# Editing a nanobody against dynein light chain roadblock

The target is dynein light chain roadblock from Carpediemonas membranifera.

Target sequence: MRSDNSWPSFLIMSGEKQATNEVEATLSRISAQPGVLGVVILSNDGDVVRTTFEDQELSSKYATLVSQFTSMSRASVRDIDPTNDLRFVRIRSQKHEIIAIPEAGYQFIAVQAMNDQ

Starting nanobody: QVQLQESGGGLVQPGGSLRLSCAASGSTSNIGQMGWYRQAPGKQREPVAISINSKYSYYAEPVKGRFTISRDNAQNKVYLQMNSLKPEDTAVYYCWLRNSITGSESWGQGTQVTVSS

This is the structural model for those sequences.
């Protein structure tokens, strides 16, 4: 288990006016967490709404693949217990950890470096 | 590796302004996030402002609206315009960057900012 700063800090729900301002503020906050290489935010339809990656193809790849395993993960959680729901998915590879958080009509995807440099 | 050199610190009266500058040299391929942390005596180093990419920036709450980060990618420089300075802004300010591929961090030596009458 990594240190307590390896998990994105809690998404802060301030209840402010525009959802767009809240989404961009959340993107910036997640991006500033230790080791975060990039953030992608998806709509409910799986479209990329915001991305910090300069490479648009990389953002699309994350959007497609993460949506697929998040959907399967939610179905599994609900099939085991229909009163439960998915809170997030973490996938750790040799080089990265991908965290997907479905929240308030969006899906937040953070990619975090795992290797010491 | 990457070397970071800060400039622009100094002594200023409350309400005054300073502009910090930082230049990156060395292995400057794959610079991702770039920005500023600060450390006041007896406190932990904390993020102040981070240029996440060309589109998004992070600001710590105490500095929102007063500090502005900007970036010159052609020259590998980052700037922090600090307006309406307060005594609680007194700290050593460190230039910082994160490699876009590995997530590794580089730090400058720091520049002292003192806000005092």
């Amino acid at each position: 288990m990594r240190s307590d700063n390896s998990w994105p800090s809690f998404l802060i729900m301030s209840g402010e006016k525009q959802a767009t301002n809240e989404v961009e503020a959340t993107l910036s906050r997640i991006s500033a967490q230790p080791g975060v290489l990039g953030v992608v935010i998806l709509s409910n339809d799986g479209d990329v709404v915001r991305t910090t990656f300069e490479d648009q193809e990389l953002s699309s790849k994350y959007a497609t693949l993460v949506s697929q395993f998040t959907s399967m993960s939610r179905a599994s959680v609900r099939d085991i217990d229909p009163t439960n729901d998915l809170r997030f998915v973490r996938i750790r590879s040799q080089k990265h950890e991908i965290i997907a958080i479905p929240e308030a009509g969006y899906q937040f995807i953070a990619v975090q470096a795992m290797n010491d440099q | 590796q990457v070397q970071l050199q800060e400039s622009g610190g100094g002594l200023v009266q409350p309400g005054g302004s300073l502009r910090l500058s930082c230049a990156a040299s060395g292995s400057t391929s794959n610079i991702g996030q770039m920005g500023w942390y600060r450390q006041a005596p007896g406190k932990q180093r904390e993020p102040v402002a981070i240029s996440i990419n060309s589109k998004y920036s992070y600001y710590a709450e105490p500095v929102k609206g007063r500090f502005t980060i900007s970036r010159d990618n052609a020259q590998n420089k980052v700037y922090l315009q600090m307006n309406s300075l307060k005594p609680e802004d007194t700290a050593v300010y460190y230039c910082w960057l994160r490699n876009s591929i590995t997530g590794s961090e580089s730090w400058g030596q720091g520049t002292q900012v003192t806000v005092s009458s």

The site combines a helix face from E24 to A32, a loop from Q33 to V36, and nearby strand and loop residues, including L37, R50 to T52, and A113. Numbering is sequential along each chain, not by antibody convention; CDR1 to CDR3 are the nanobody's binding loops. All structures and outcomes here are computed, not measured in an assay.

Each design edits the parent sequence, meaning the best one so far.

## Design 1: Y58H/R98H

Binder Y58 in CDR2 rests against target S28, R29 and A32. Binder R98 in CDR3 hydrogen-bonds to the target backbone at S31, Q33 and V36 and lies against P34 and G35. Which way does binding move with Y58H/R98H?

Prediction: Sharply downward, so the parent stays. No reliable pose emerges. Histidine probably lacks arginine's reach and tyrosine's breadth, though either edit could be responsible.

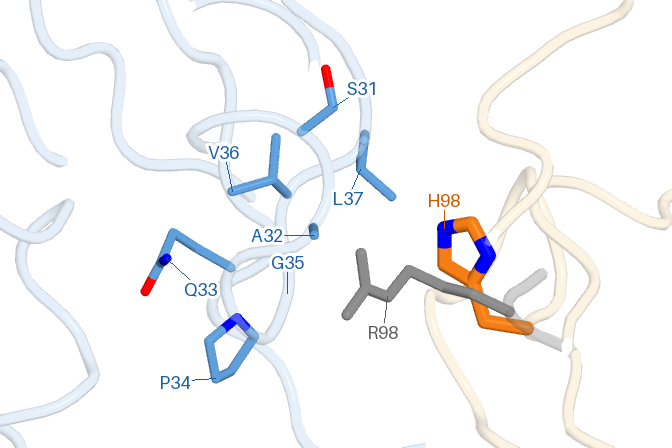
R98H overlaid on the parent's pose beside target S31 to L37, with the old side chain gray, the new one orange and target residues blue. Throughout, dashed lines are the polar contacts of just the one model drawn; the text follows the consensus of the predictions, so the two can differ.

## Design 2: S54Y/G103M

Binder S54 in CDR2 grazes target E54, while G103 in CDR3 brushes target L37 and A113. Does S54Y/G103M bind less or more avidly than the parent sequence?

Prediction: Far less avidly, and both edits are dropped. The binder cannot be placed with confidence; these bulky replacements may crowd the interface's edges.

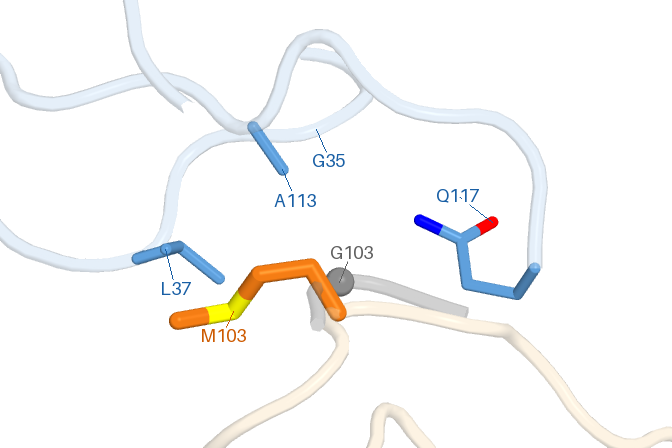
G103M overlaid on the parent's pose near target G35, L37 and A113.

## Design 3: Q33V/I101G

The binder's own Q33, in CDR1, hydrogen-bonds to the backbone of target S31 and V36. Binder I101 in CDR3 skims target L37 and H96. Does Q33V/I101G improve binding?

Prediction: Yes, binding improves, and both edits carry forward. V33 makes no lasting contact, and G101 still skims target L37. Binder R98 gains a hydrogen bond to the backbone of target A32 but loses its packing against P34. Smaller neighbours may let the arginine settle differently.

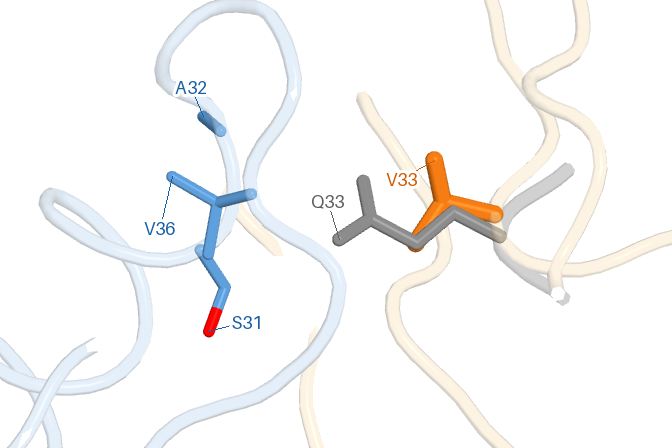
Q33V beside target S31, A32 and V36.

## Design 4: T102N/G103A

In CDR3, T102 and G103 both lightly touch target L37 and A113, with T102 also brushing target N115. Where does T102N/G103A take binding?

Prediction: Upward, making this the parent sequence. N102 remains peripheral, while A103 takes over from binder R98 in packing against target G35. A methyl group plausibly suits the exposed backbone of that glycine, although N102 may also contribute.

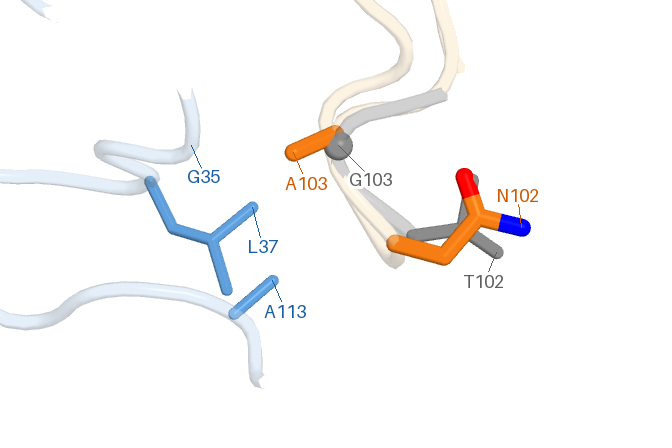
T102N/G103A near target G35, L37 and A113.

## Design 5: Y58M/G101P

Binder Y58 covers target S28, R29 and A32, and binder G101 just reaches target L37. Is Y58M/G101P a weaker or stronger binder than its parent?

Prediction: Much weaker, so the parent stands. There is no dependable pose to inspect. Methionine lacks a flat ring to lay on the helix, and proline may distort CDR3.

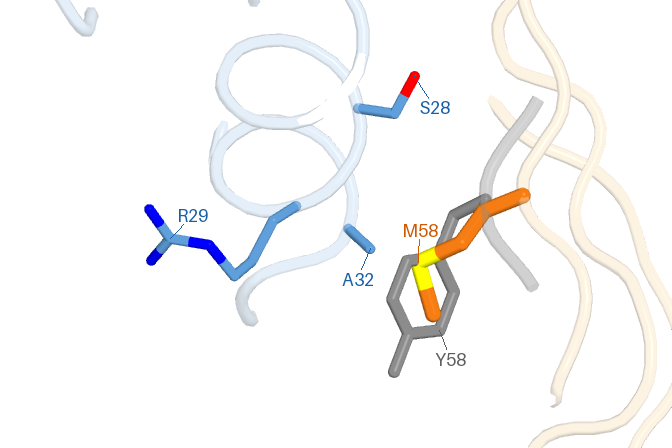
Y58M with target S28, R29 and A32.

## Design 6: N99K/G101T

N99 and G101 in CDR3 each make glancing contact with target L37. Compared with the parent sequence, does N99K/G101T bind better?

Prediction: No, binding declines, and neither edit is kept. Both new residues still graze target L37, but binder R98 loses its bond to the backbone of target A32. This suggests an indirect effect through the shape of CDR3.

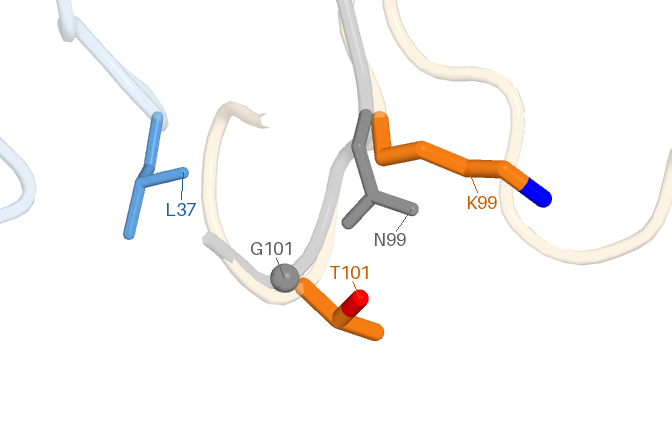
N99K/G101T beside target L37.

## Design 7: V33M/I50L

Binder V33 has no consistent partner, while I50 in CDR2 sits against target A32. In which direction does V33M/I50L move binding?

Prediction: Upward, and both edits join the parent sequence. M33 reaches target S31, and L50 keeps the contact with target A32. Binder I52 regains packing against target S28, as does binder R98 against target P34. Together, flexible methionine and differently branched leucine may fit the helix end more snugly.

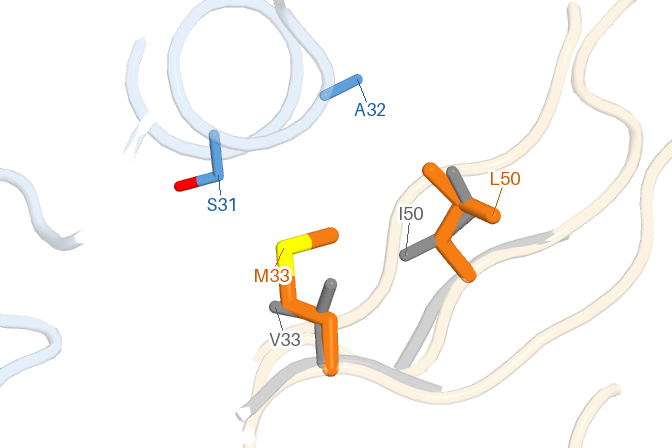
V33M/I50L beside target S31 and A32.

## Design 8: Y58D/Y59N

Binder Y58 spans target S28, R29 and A32; its CDR2 neighbour Y59 has no persistent contact. Does Y58D/Y59N hold the target less or more tightly?

Prediction: Less tightly, so the edits are set aside. D58 packs against only target S28. Binder S57 loses its backbone hydrogen bond to that serine, and binder R98 loses its packing against target P34. Removing the ring probably loosens CDR2's seat on the helix.

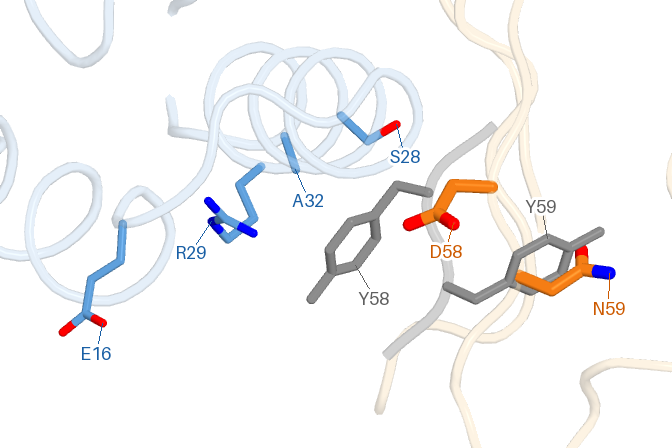
Y58D/Y59N with target E16, S28, R29 and A32.

## Design 9: R98V/N102F

Binder R98 bonds to the backbone of target S31, Q33 and V36 and leans on P34. Binder N102 brushes target L37, A113 and N115. Is binding improved by R98V/N102F?

Prediction: No, it declines steeply, and the parent is retained. No convincing complex forms. Valine's side chain cannot donate hydrogen bonds, a likely cause, though phenylalanine's bulk may add to the cost.

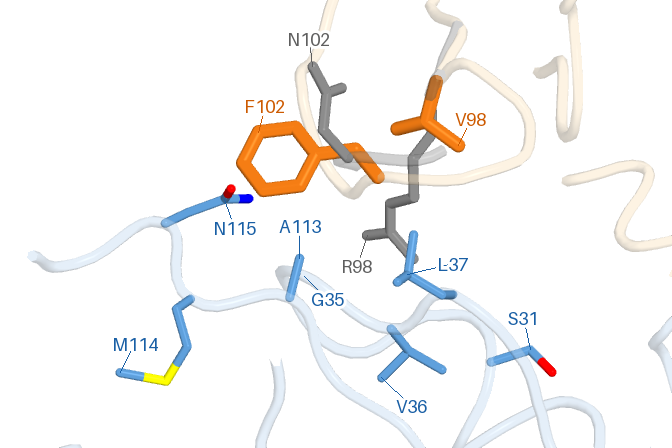
R98V/N102F overlaid on the parent's pose near target S31, V36, L37, A113 and N115.

## Design 10: I52G/Y59R

I52 in CDR2 nestles among target S28, S31 and T52, whereas binder Y59 has no regular partner. Which way does binding go with I52G/Y59R?

Prediction: Far downward, and neither edit survives. The pose is uncertain. Glycine presumably leaves a cavity and makes CDR2 floppier, but the added charge cannot be excluded as a cause.

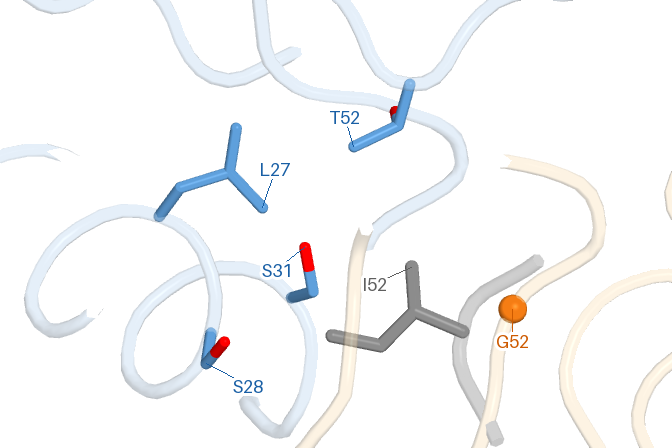
I52G overlaid on the parent's pose among target L27, S28, S31 and T52.

## Design 11: L50D/N102D

Binder L50 meets target A32, and binder N102 skims target L37, A113 and N115. Does L50D/N102D bind less or more avidly than the parent sequence?

Prediction: Much less avidly, leaving the parent unchanged. No trustworthy arrangement is found. Putting carboxylates beside nonpolar residues probably costs hydration with little in return.

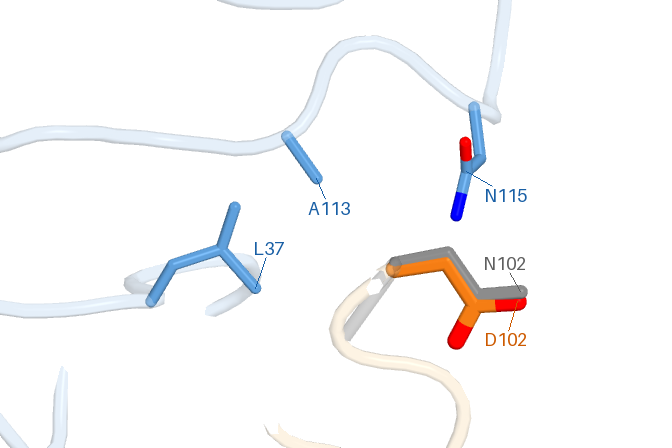
N102D near target L37, A113 and N115.

## Design 12: L50F/S57T

Binder L50 presses on target A32, while S57 in CDR2 hydrogen-bonds through its backbone to target S28. Does L50F/S57T improve on the parent's binding?

Prediction: No, binding falls greatly, and the edits are discarded. The binder's placement is unresolved. Phenylalanine may be too large here, or threonine's branch may disturb the bonding backbone.

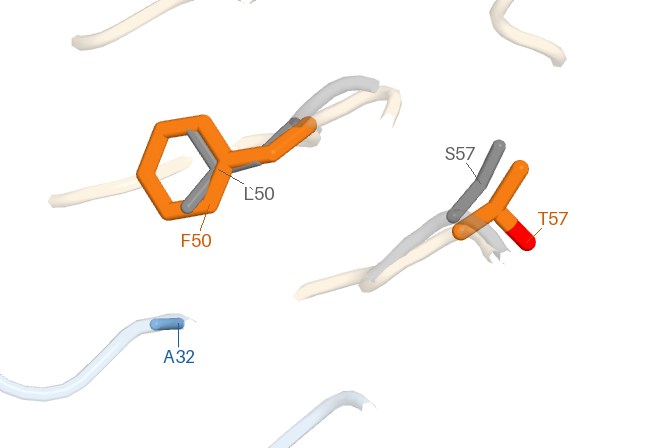
L50F/S57T with target A32.

## Design 13: R98Y/S100M

Binder R98 engages target S31, Q33, P34 and V36, while S100 in CDR3 only grazes target L37. How does binding shift with R98Y/S100M?

Prediction: Steeply downward, so the parent remains. No credible pose appears. Tyrosine is long, but its hydroxyl probably cannot replace arginine's spread of hydrogen-bond donors. Methionine's share in the loss is unknown.

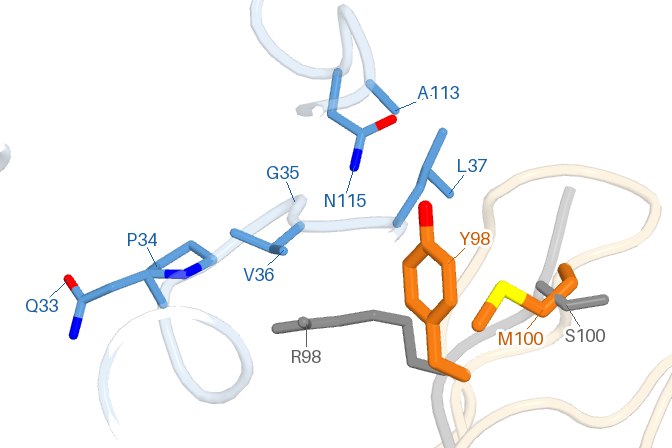
R98Y/S100M overlaid on the parent's pose near target Q33 to L37.

## Design 14: L50I/R98S

Binder L50 contacts target A32, and binder R98 bonds to the backbone of target S31, Q33 and V36. Is L50I/R98S a weaker or stronger binder?

Prediction: Far weaker, and it is not carried forward. Its pose is unreliable. Earlier parents accommodate isoleucine at position 50, making the shortening of arginine to serine the likelier cause.

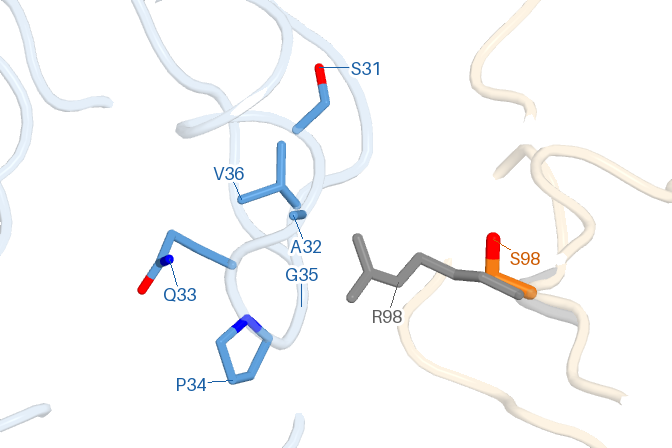
R98S overlaid on the parent's pose beside target S31 to V36.

## Design 15: N53K/Y59E

N53 in CDR2 hydrogen-bonds to the backbone of target T52; binder Y59 makes no stable contact. Does N53K/Y59E bind better than the parent sequence?

Prediction: No, much worse, and both edits are dropped. No clear binding mode emerges. Lysine may overshoot a bond suited to asparagine's short amide, though the glutamate could also matter.

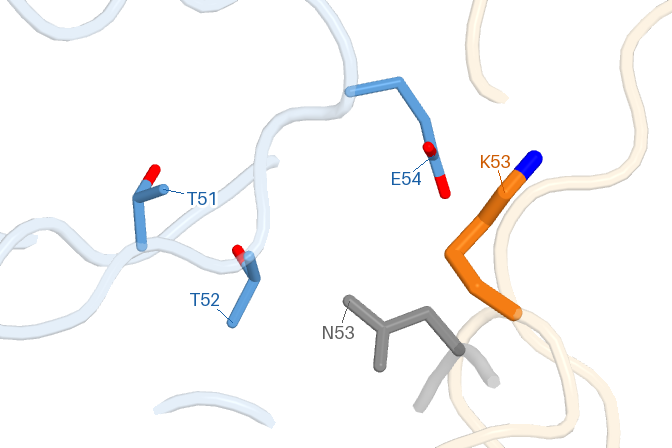
N53K overlaid on the parent's pose near target T51, T52 and E54.

## Design 16: Y56F/Y59F

Y56 in CDR2 lies against target E24, L27 and R50, while binder Y59 stays largely clear of the target. Which direction does binding take with Y56F/Y59F?

Prediction: Neither; it stays about flat, and the parent is kept. F56 has the same partners, and F59 remains unengaged. Both hydroxyls appear dispensable.

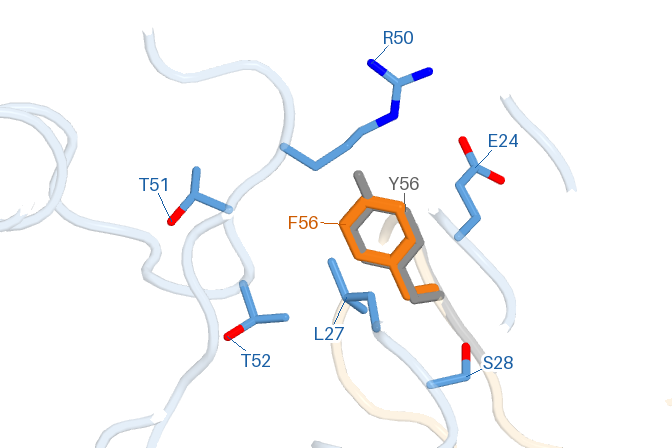
Y56F among target E24, L27 and R50.

## Design 17: Y56W/N99Y

Binder Y56 rests on target E24, L27 and R50, and binder N99 lightly touches target L37. Does Y56W/N99Y bind less or more avidly?

Prediction: Far less avidly, so the parent holds. W56 keeps those partners, adds target T52 and hydrogen-bonds to the backbone of target T51. Y99 still grazes target L37, while binder M33 loses its packing against target S31. These contacts do not explain so large a drop.

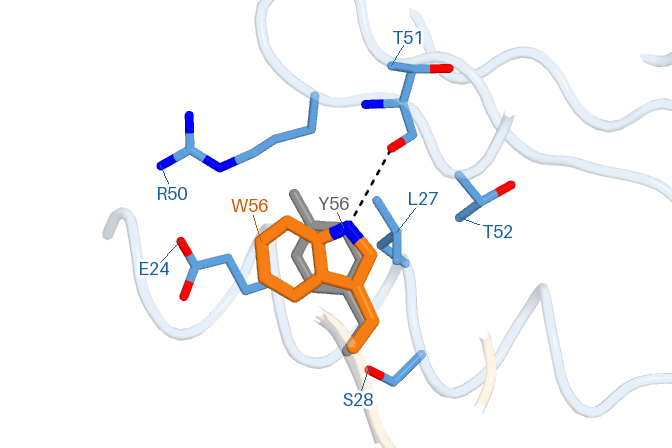
Y56W among target E24, L27, R50, T51 and T52.

## The best design

Design 7 is the overall best, carrying Q33M/I50L/I101G/T102N/G103A relative to the start. It is predicted to bind far better than the starting nanobody, with moderate confidence in the modelled interface.

Final sequence: QVQLQESGGGLVQPGGSLRLSCAASGSTSNIGMMGWYRQAPGKQREPVALSINSKYSYYAEPVKGRFTISRDNAQNKVYLQMNSLKPEDTAVYYCWLRNSGNASESWGQGTQVTVSS

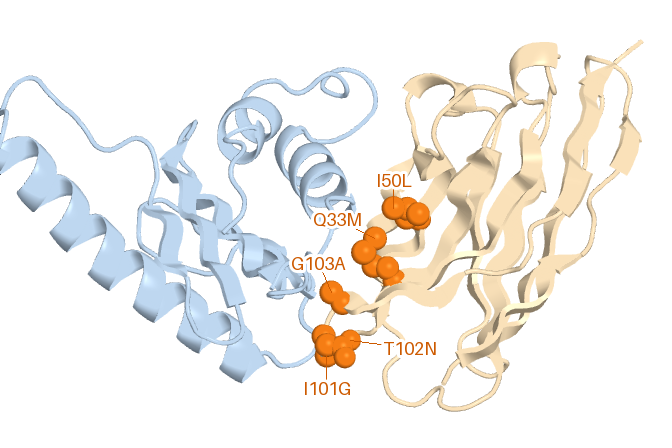
The final complex, with the target pale blue, the binder pale orange and side chains that differ from the start as orange spheres.

## What this target wants

The predictions favor arginine at binder position 98, bonding to the target backbone where helix turns into loop. Every design replacing it fares far worse, although each carries another edit too.

In CDR2, they favor medium aliphatic side chains at 50 and 52, a short amide at 53, and serine at 57 with its backbone bond intact. Rings suit the helix face: tyrosine or phenylalanine at binder 56, and tyrosine at 58.

Around this core, predicted gains come from paired edits that leave the binder with flexible, nonpolar M33 against target S31 and a compact CDR3 stretch of G101, N102 and A103, the alanine covering target G35.

On the same paired evidence, the predictions discourage charge or an aromatic ring at binder position 50, removing the side chain at 52, replacing tyrosine at 58, and adding large side chains at 99 to 103.